# Reshaping a minibinder's interface with a late competence protein

The surface covered by this 68-residue minibinder ran along a helix of a late competence protein from Bacillaceae. It began as a hydrophobic stretch, grew more polar farther along, and ended beside an aromatic patch formed by a strand and loop.

Target sequence: MVTAIAIPIVLAYFYWLTKKEMQTNFQEWIELENIPEEAIVSGKIIEVNEYRERFYYHRYNHITVLRVNTGLKEITVKKVTPLMKGAVPLRFHEGEIVHLYGNWKQGFFSINRAIKQSEGA

Starting binder sequence: SEKEFIIIQIKIIYELLEINTFQVEKLEKELKEEEISEEEREEKRKKIERLKGRIKILIIILIILLNQ

Predicted structure:
Amino acid sequence: MVTAIAIPIVLAYFYWLTKKEMQTNFQEWIELENIPEEAIVSGKIIEVNEYRERFYYHRYNHITVLRVNTGLKEITVKKVTPLMKGAVPLRFHEGEIVHLYGNWKQGFFSINRAIKQSEGA
Amino acid sequence: SEKEFIIIQIKIIYELLEINTFQVEKLEKELKEEEISEEEREEKRKKIERLKGRIKILIIILIILLNQ
Repeated sequence: MVTAIAIPIVLAYFYWLTKKEMQTNFQEWIELENIPEEAIVSGKIIEVNEYRERFYYHRYNHITVLRVNTGLKEITVKKVTPLMKGAVPLRFHEGEIVHLYGNWKQGFFSINRAIKQSEGA
Repeated sequence: SEKEFIIIQIKIIYELLEINTFQVEKLEKELKEEEISEEEREEKRKKIERLKGRIKILIIILIILLNQ
């Protein structure tokens, strides 16, 4: 009967550890929008691709991938939006002229925020 | 009752298995796909091994409780 006492203690310990780790992952998730705005990129949106991706157990992100013509070259832009309750991901449309605030990653420009210049162009 | 307590423990184990298994999968994906320092890689490997140990213990406890 030693197991009848030891098992609840072990389960309580593992439950506490697991919930503590989930809290850390929750904090990491809500901070995904905290991207340093080290550069500004401006251009015209050529292509928009959107999908959902799982970040952690029961935590999802809305992923927006843009192709943007800066006048010099085409670049790939990525915005990650944690899907918390009430989150409304910023929408983009082909042909919009935008000013994108973020930083460069290997292979793409990661953005924090965007300012739309004109939708009629 | 004693049987209700065992059932509650079994439900907790299934929840913990689901959460910890997903965390292992997430960490393994990060090791494959992310540009991270060797220090960060070693930290993730150690965490994976810790989580796998936790999962093994949870499975053993589950087997014990199911034979009650």

Both binder helices lay against the target helix, and the first also reached the patch at target F55, Y56 and Y57. All structures and binding outcomes described here were computational estimates, and none was measured. Each round mutated the parent sequence, meaning the best design so far.

## The aromatic patch and the helix beside it

Round 1 made I19V+Q23F in the binder's first helix. I19 had rested against target T18, M22 and Y57, while Q23 hydrogen-bonded to target Y56. The calculation showed no preference, so the parent sequence stayed. Valine kept the same partners, and F23 lay against target E21, M22 and Y56, perhaps offsetting the lost hydrogen bond with added packing.

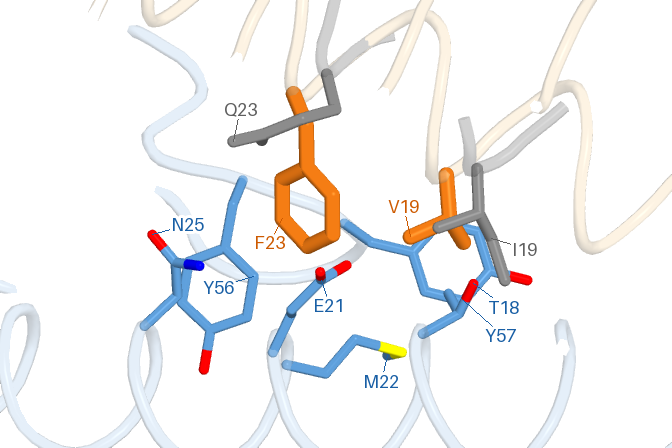
I19V+Q23F, with old side chains in gray, new ones in orange and target residues, including T18, M22, Y56 and Y57, in blue. Only one of the repeated predictions is pictured each time, with dashes for its possible hydrogen bonds; a bond that most other predictions lack is treated as absent in the text.

Round 2 changed both helices with F22A+I61F. F22 had covered target R54, Y56 and Y57, and I61 had met target I7, V10 and L11. The pair was favored by the calculation and carried forward. A22 touched only target Y57, F61 retained target I7 and V10, and binder Q23 and K26 gained contacts with target E21 and N25, respectively. Removing the ring at 22 may have let the first helix settle differently, although neither mutation was tested alone here.

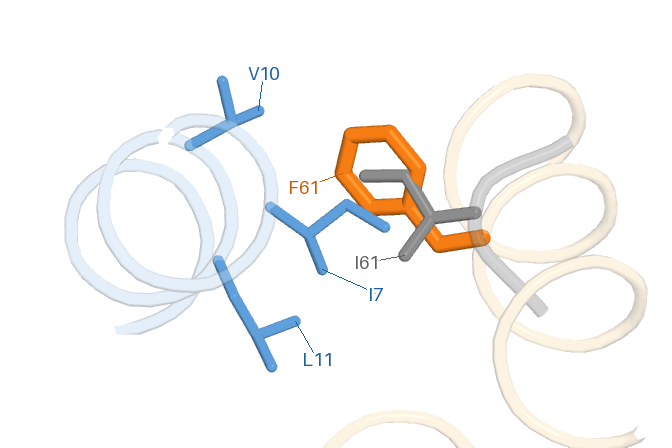
I61F beside target I7, V10 and L11.

In round 3, Q9M+E35R replaced a first-helix glutamine lying on target L11 and a loop glutamate touching target Q106. The variant was level by the score and was set aside. M9 added contact with target P8, whereas R35 only grazed target Q106. Methionine suits a nonpolar surface, but the pair offered no net predicted gain.

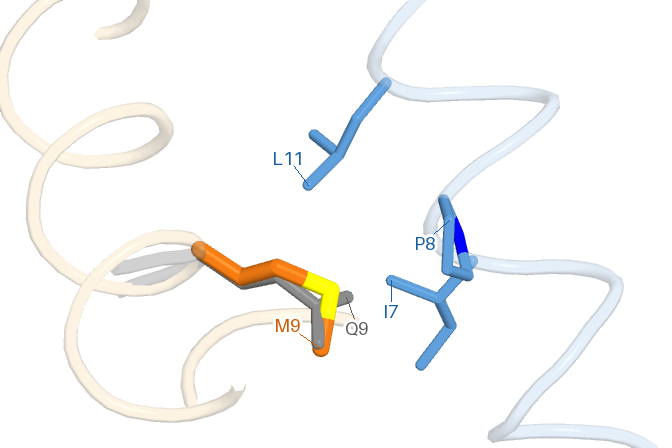
Q9M near target I7, P8 and L11.

Round 4 tried I19V+K29R, altering the isoleucine against target T18, M22 and Y57 and a lysine salt-bridged to target E53. This was expected neither to help nor to hurt, and the parent sequence stood. V19 again preserved the packing. R29 hydrogen-bonded to the backbone of target F55 instead, possibly an even exchange of polar interactions.

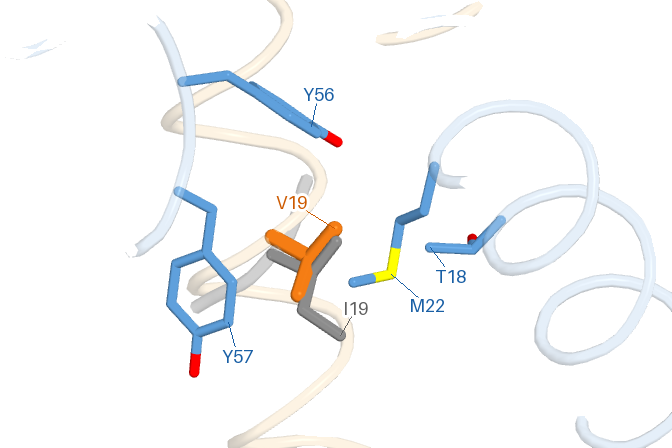
I19V among target T18, M22, Y56 and Y57.

A22Q+E25G followed in round 5. A22 had touched target Y57, and E25 had formed a salt bridge with target R54. The calculation rated the variant about the same, and it was not kept. Q22 lay against target Y57 and hydrogen-bonded to its backbone, while glycine gave up the salt bridge. Either that bridge mattered little or the new bond compensated.

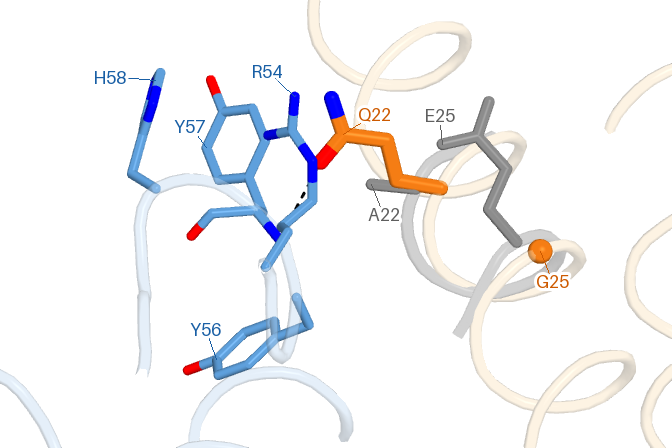
A22Q+E25G facing target R54, Y56, Y57 and H58.

Round 6 introduced I19K+K26F. I19 had contacted target T18, M22 and Y57, while K26 lay along target N25, F55 and Y56 and paired with target E28. Predicted binding was essentially unchanged, leaving the parent sequence in place. K19 kept the same neighbors, presumably through the hydrocarbon part of its side chain. F26 retained target F55 and Y56 but could form no salt bridge.

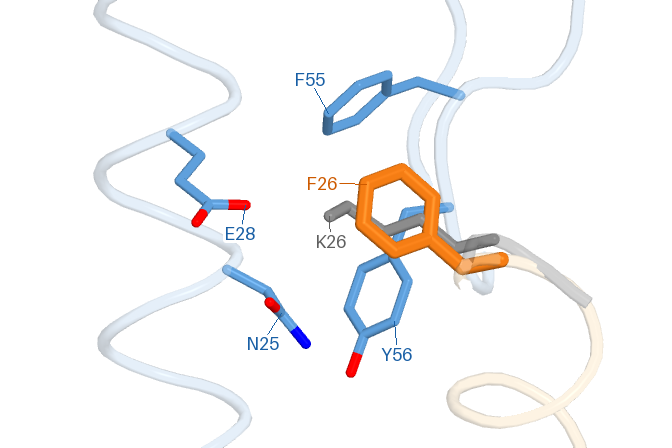
K26F with target N25, E28, F55 and Y56.

## The acidic rim and the hydrophobic tip

Round 7 changed opposite ends of the interface with E33D+L65P. E33 had sat near the like charge of target E53, and L65 against target I7. The result was a near tie by the score, and neither mutation was retained. Both new residues lacked a steady target contact. Proline usually disrupts helices, but its position near the binder's end may have limited the cost.

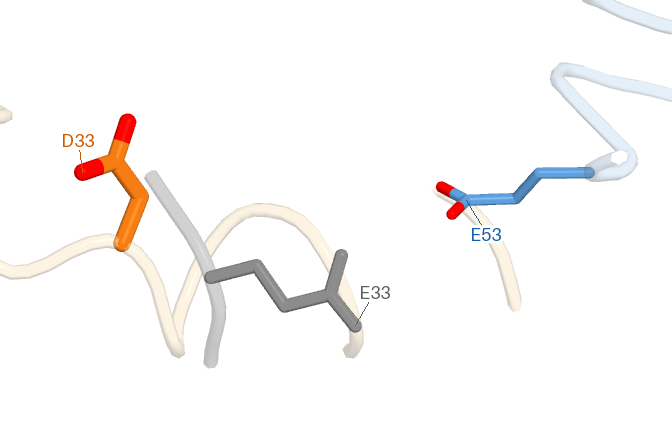
E33D and target E53.

In round 8, the mutations were Q23D+R50F. Q23 had hydrogen-bonded to target E21 and leaned on target Y56, while R50, in the second helix, had no consistent partner. The variant was superior by the score and became the parent sequence. D23 hydrogen-bonded to target N25, despite sitting near the negative charge of target E21, and F50 brushed target L17 and E21. The new bond or the nonpolar ring could have contributed, but their effects were not separated.

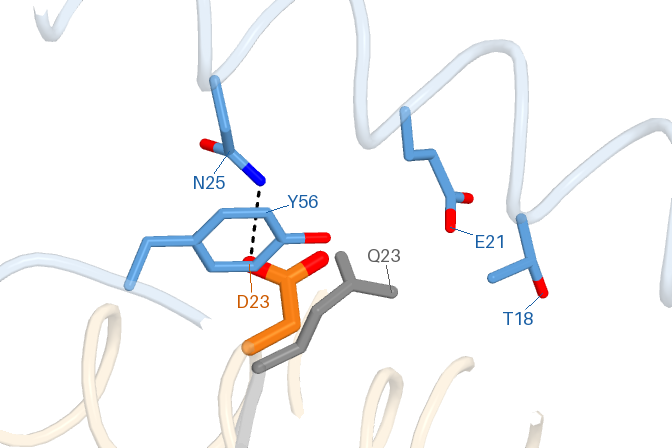
Q23D amid target T18, E21, N25 and Y56.

Round 9 combined A22M+E30Y, replacing the alanine on target Y57 and a glutamate close to the like-charged target E28. The calculation strongly disfavored the pair, which was discarded. M22 reached target R54, Y56 and Y57, Y30 found no steady partner, and the salt bridge from binder E25 to target R54 disappeared. Methionine may have crowded the patch, though E30Y could also have been responsible.

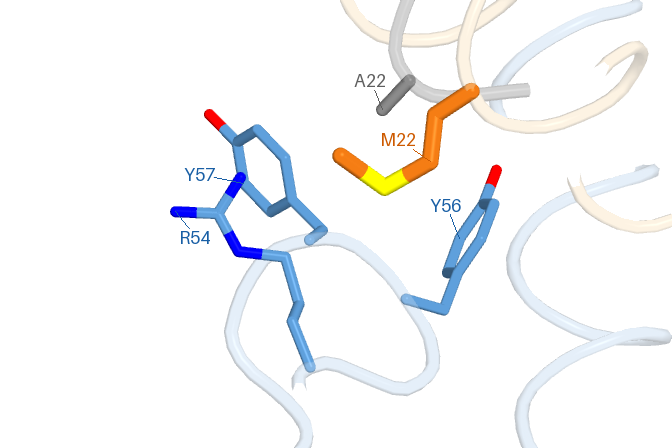
A22M against target R54, Y56 and Y57.

Round 10 made the single reversion F61I, where the ring had touched target I7 and V10. It made no appreciable difference to the score, so F61 stayed. Isoleucine reached the same residues, suggesting that either hydrophobic side chain served. This pointed to F22A as the likelier source of the gain in round 2, although the parent sequence had since changed.

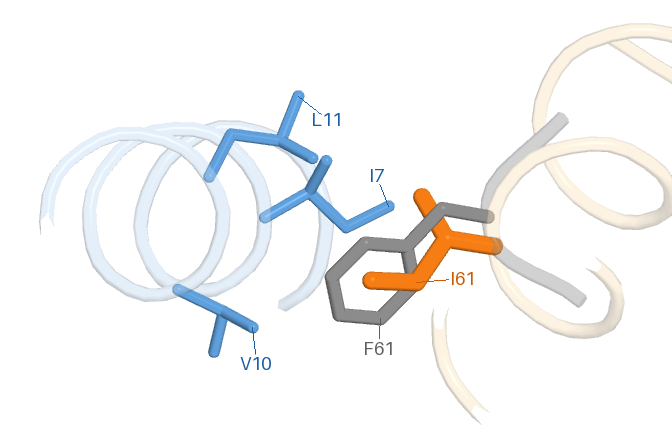
F61I next to target I7, V10 and L11.

## The target's aromatic side chains

Round 11 tested A22Y+K26V. A22 had met target Y57, and K26 had engaged target N25, E28, F55 and Y56. The combination was expected to hurt binding greatly and was dropped. Y22 spread over target R54, Y56 and Y57, but V26 made no lasting contact, and binder E25 and K29 lost their salt bridges. Bulk at 22, insufficient reach at 26, or both could have accounted for the result.

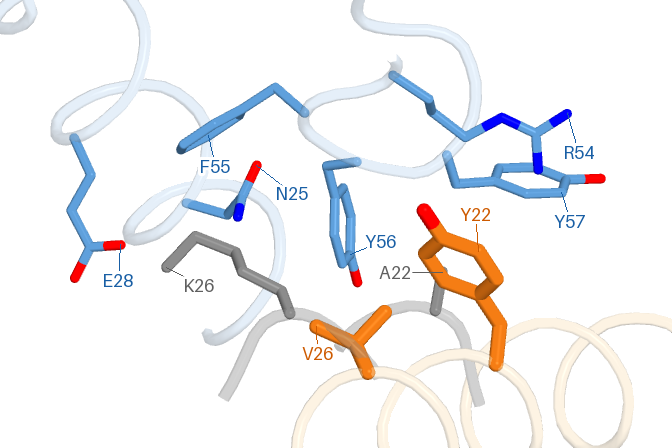
A22Y+K26V with target N25, E28 and R54 through Y57.

Round 12 made L58R alone, at a second-helix leucine seated on target F14. The variant was far inferior by the score and went no further. It could not be placed on the target with confidence, so no new contacts could be read. A plausible cause was the cost of burying a long, charged side chain against a nonpolar ring.

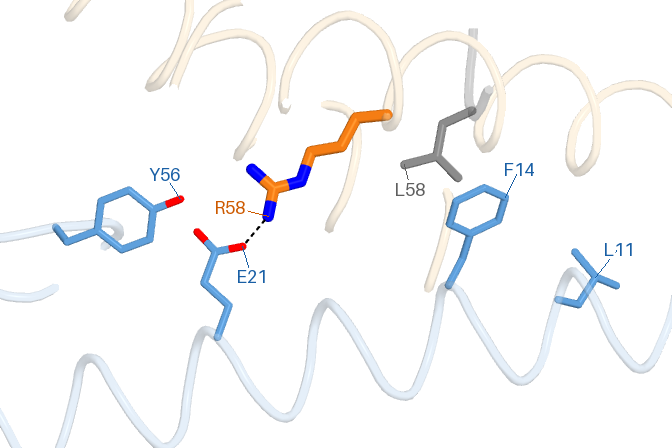
L58R with target L11, F14, E21 and Y56.

In round 13, I13K+L58I altered the binder residues resting on target L11 and F14, respectively. This pair was heavily disfavored by the calculation and was not retained. Again, no reliable binding arrangement emerged. Lysine beside the hydrophobic stretch was a reasonable suspect, but the different branching of isoleucine at 58 could not be ruled out.

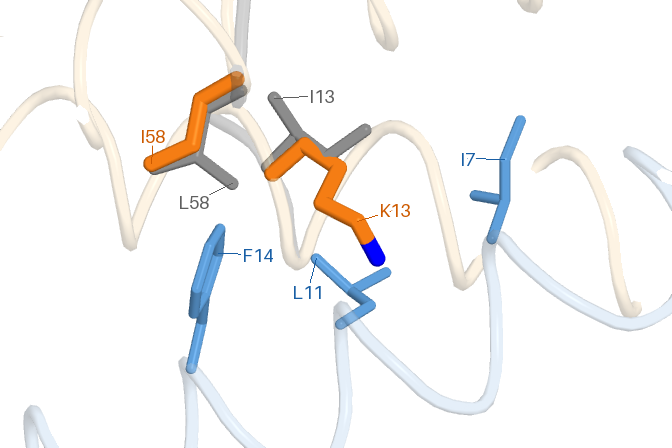
I13K+L58I, with the variant laid onto the earlier design's pose, near target I7, L11 and F14.

Round 14 applied A22I to the alanine that touched only target Y57. The mutation was expected to help and joined the parent sequence. I22 contacted target R54, Y56 and Y57, while binder D23 lost its hydrogen bond to target N25. Phenylalanine, methionine and tyrosine had reached the same partners, so contacts alone did not explain the gain. The compact, branched shape of isoleucine may have filled the space with less disturbance.

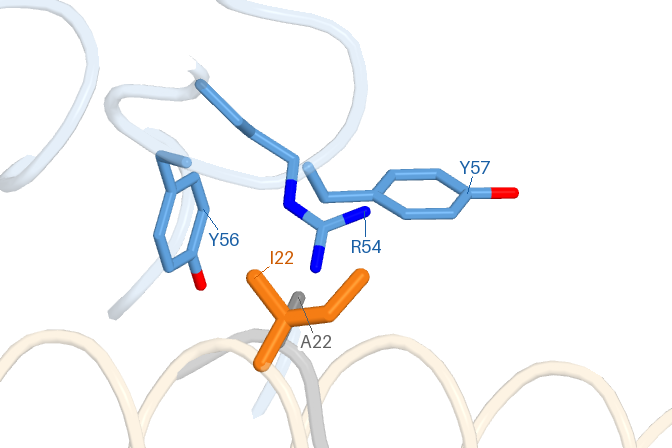
A22I beside target R54, Y56 and Y57.

## Along the target helix

Round 15 paired I12L+I57T. I12 had only skimmed target Y15, while I57 lay against target F14. The calculation was indifferent, and the parent sequence remained. L12 made fuller contact with target Y15, and T57 still met target F14. Threonine is branched like isoleucine and has a methyl group, which may have preserved enough packing.

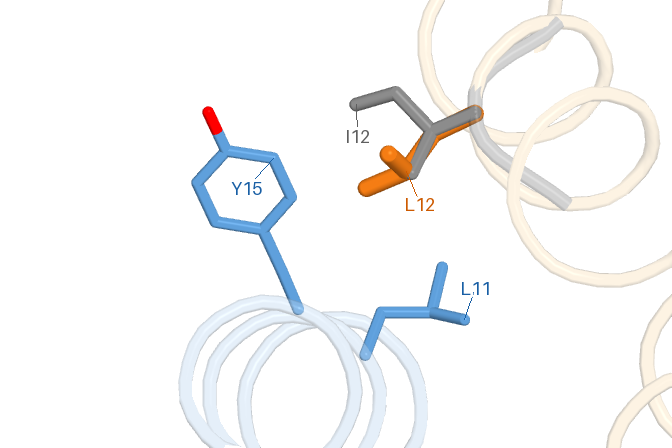
I12L near target L11 and Y15.

L65I, in round 16, exchanged the leucine on target I7 for its isomer. The two were comparable by the score, so leucine was kept. I65 touched the same residue. Together with the earlier proline variant, this suggested that little depended on the side chain at this position.

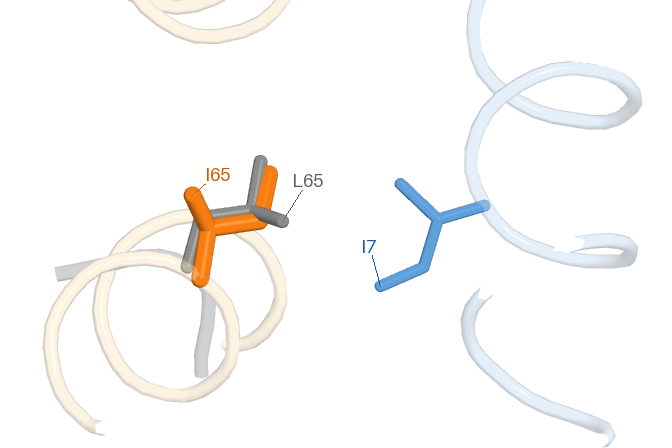
L65I alongside target I7.

Round 17 used Q9I to replace the glutamine lying on target L11. No real change in binding was expected, and the mutation was left behind. I9 kept that contact, while binder L16 lost touch with target F14 and binder I64 with target I7. As in the methionine variant, a more hydrophobic residue here brought no evident advantage.

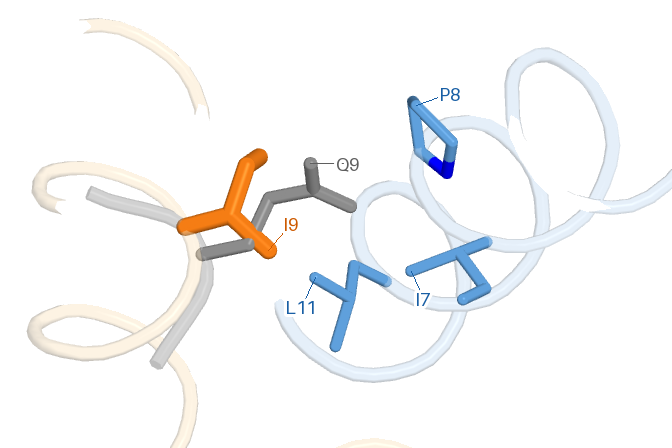
Q9I with target I7, P8 and L11.

Round 18 placed L51E+F61D in the second helix. L51 had made glancing contact with target E21, and F61 had covered target I7 and V10. The calculation disfavored the variant by a wide margin, and it was rejected. The binder adopted a different pose, with D61 hydrogen-bonded to target H58 and E51 lacking a stable partner. Aspartate probably suited the hydrophobic tip poorly, though a glutamate introduced near target E21 may have added repulsion.

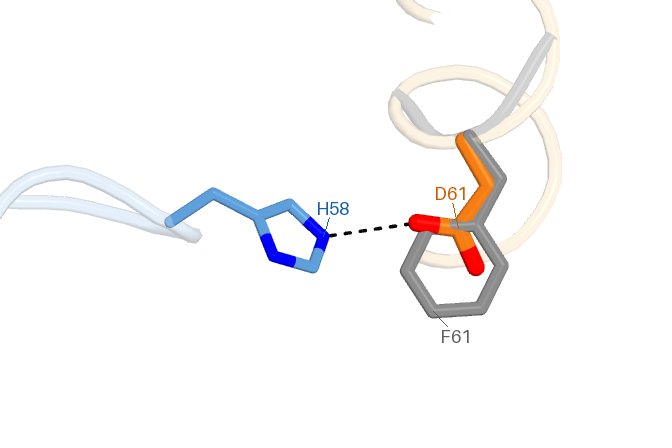
F61D and target H58, with the old binder laid onto the new pose.

Round 19 made E15M+N20T in the first helix. E15 had scarcely reached target Y57, and N20 had hydrogen-bonded to target T18. The variant roughly matched the parent sequence by the score and was not adopted. M15 settled against target Y15, while T20 kept only a light contact with target T18. Added packing may have balanced the lost hydrogen bond.

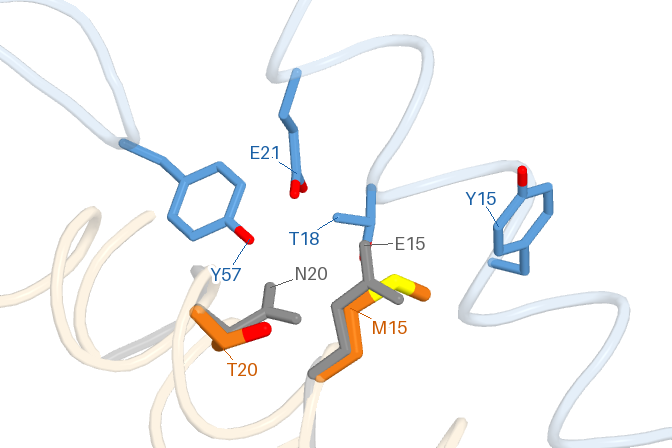
E15M+N20T among target Y15, T18, E21 and Y57.

## The interface as a whole

The best design was the parent sequence established in round 14, which differed from the start by F22I+Q23D+R50F+I61F. It was far superior to the starting design by the score, and its interface was predicted with confidence.

Final binder sequence: SEKEFIIIQIKIIYELLEINTIDVEKLEKELKEEEISEEEREEKRKKIEFLKGRIKILIIFLIILLNQ

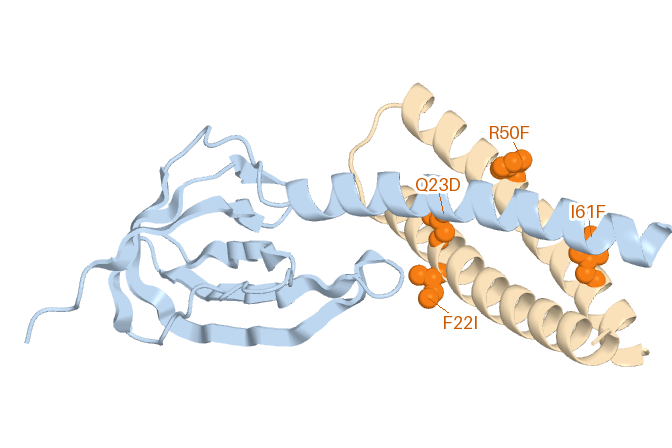
The whole final complex, with the target in pale blue, the binder in pale orange and side chains that differ from the start as orange spheres.

The predictions favored a nonpolar face along the target helix, with binder I13 on target L11, binder L16 and L58 around target F14, and phenylalanine or isoleucine at 61 over target I7 and V10. Farther along, binder F50 lay on target L17, while the binder's R54 hydrogen-bonded to target T18 and formed a salt bridge with target E21. Binder L16 and R54 were never varied, so their roles rested on modelled contacts alone, and binder D23 and F50 were favored only as a pair.

At the aromatic patch, the calculation preferred isoleucine at binder position 22 and accepted lysine or phenylalanine at 26, both long enough to reach target F55 and Y56. Binder positions 9, 19 and 65 were permissive. The predictions argued against variants that put charge at 13, 58 or 61, methionine or tyrosine at 22, or valine at 26, although only the penalty for L58R was seen in isolation.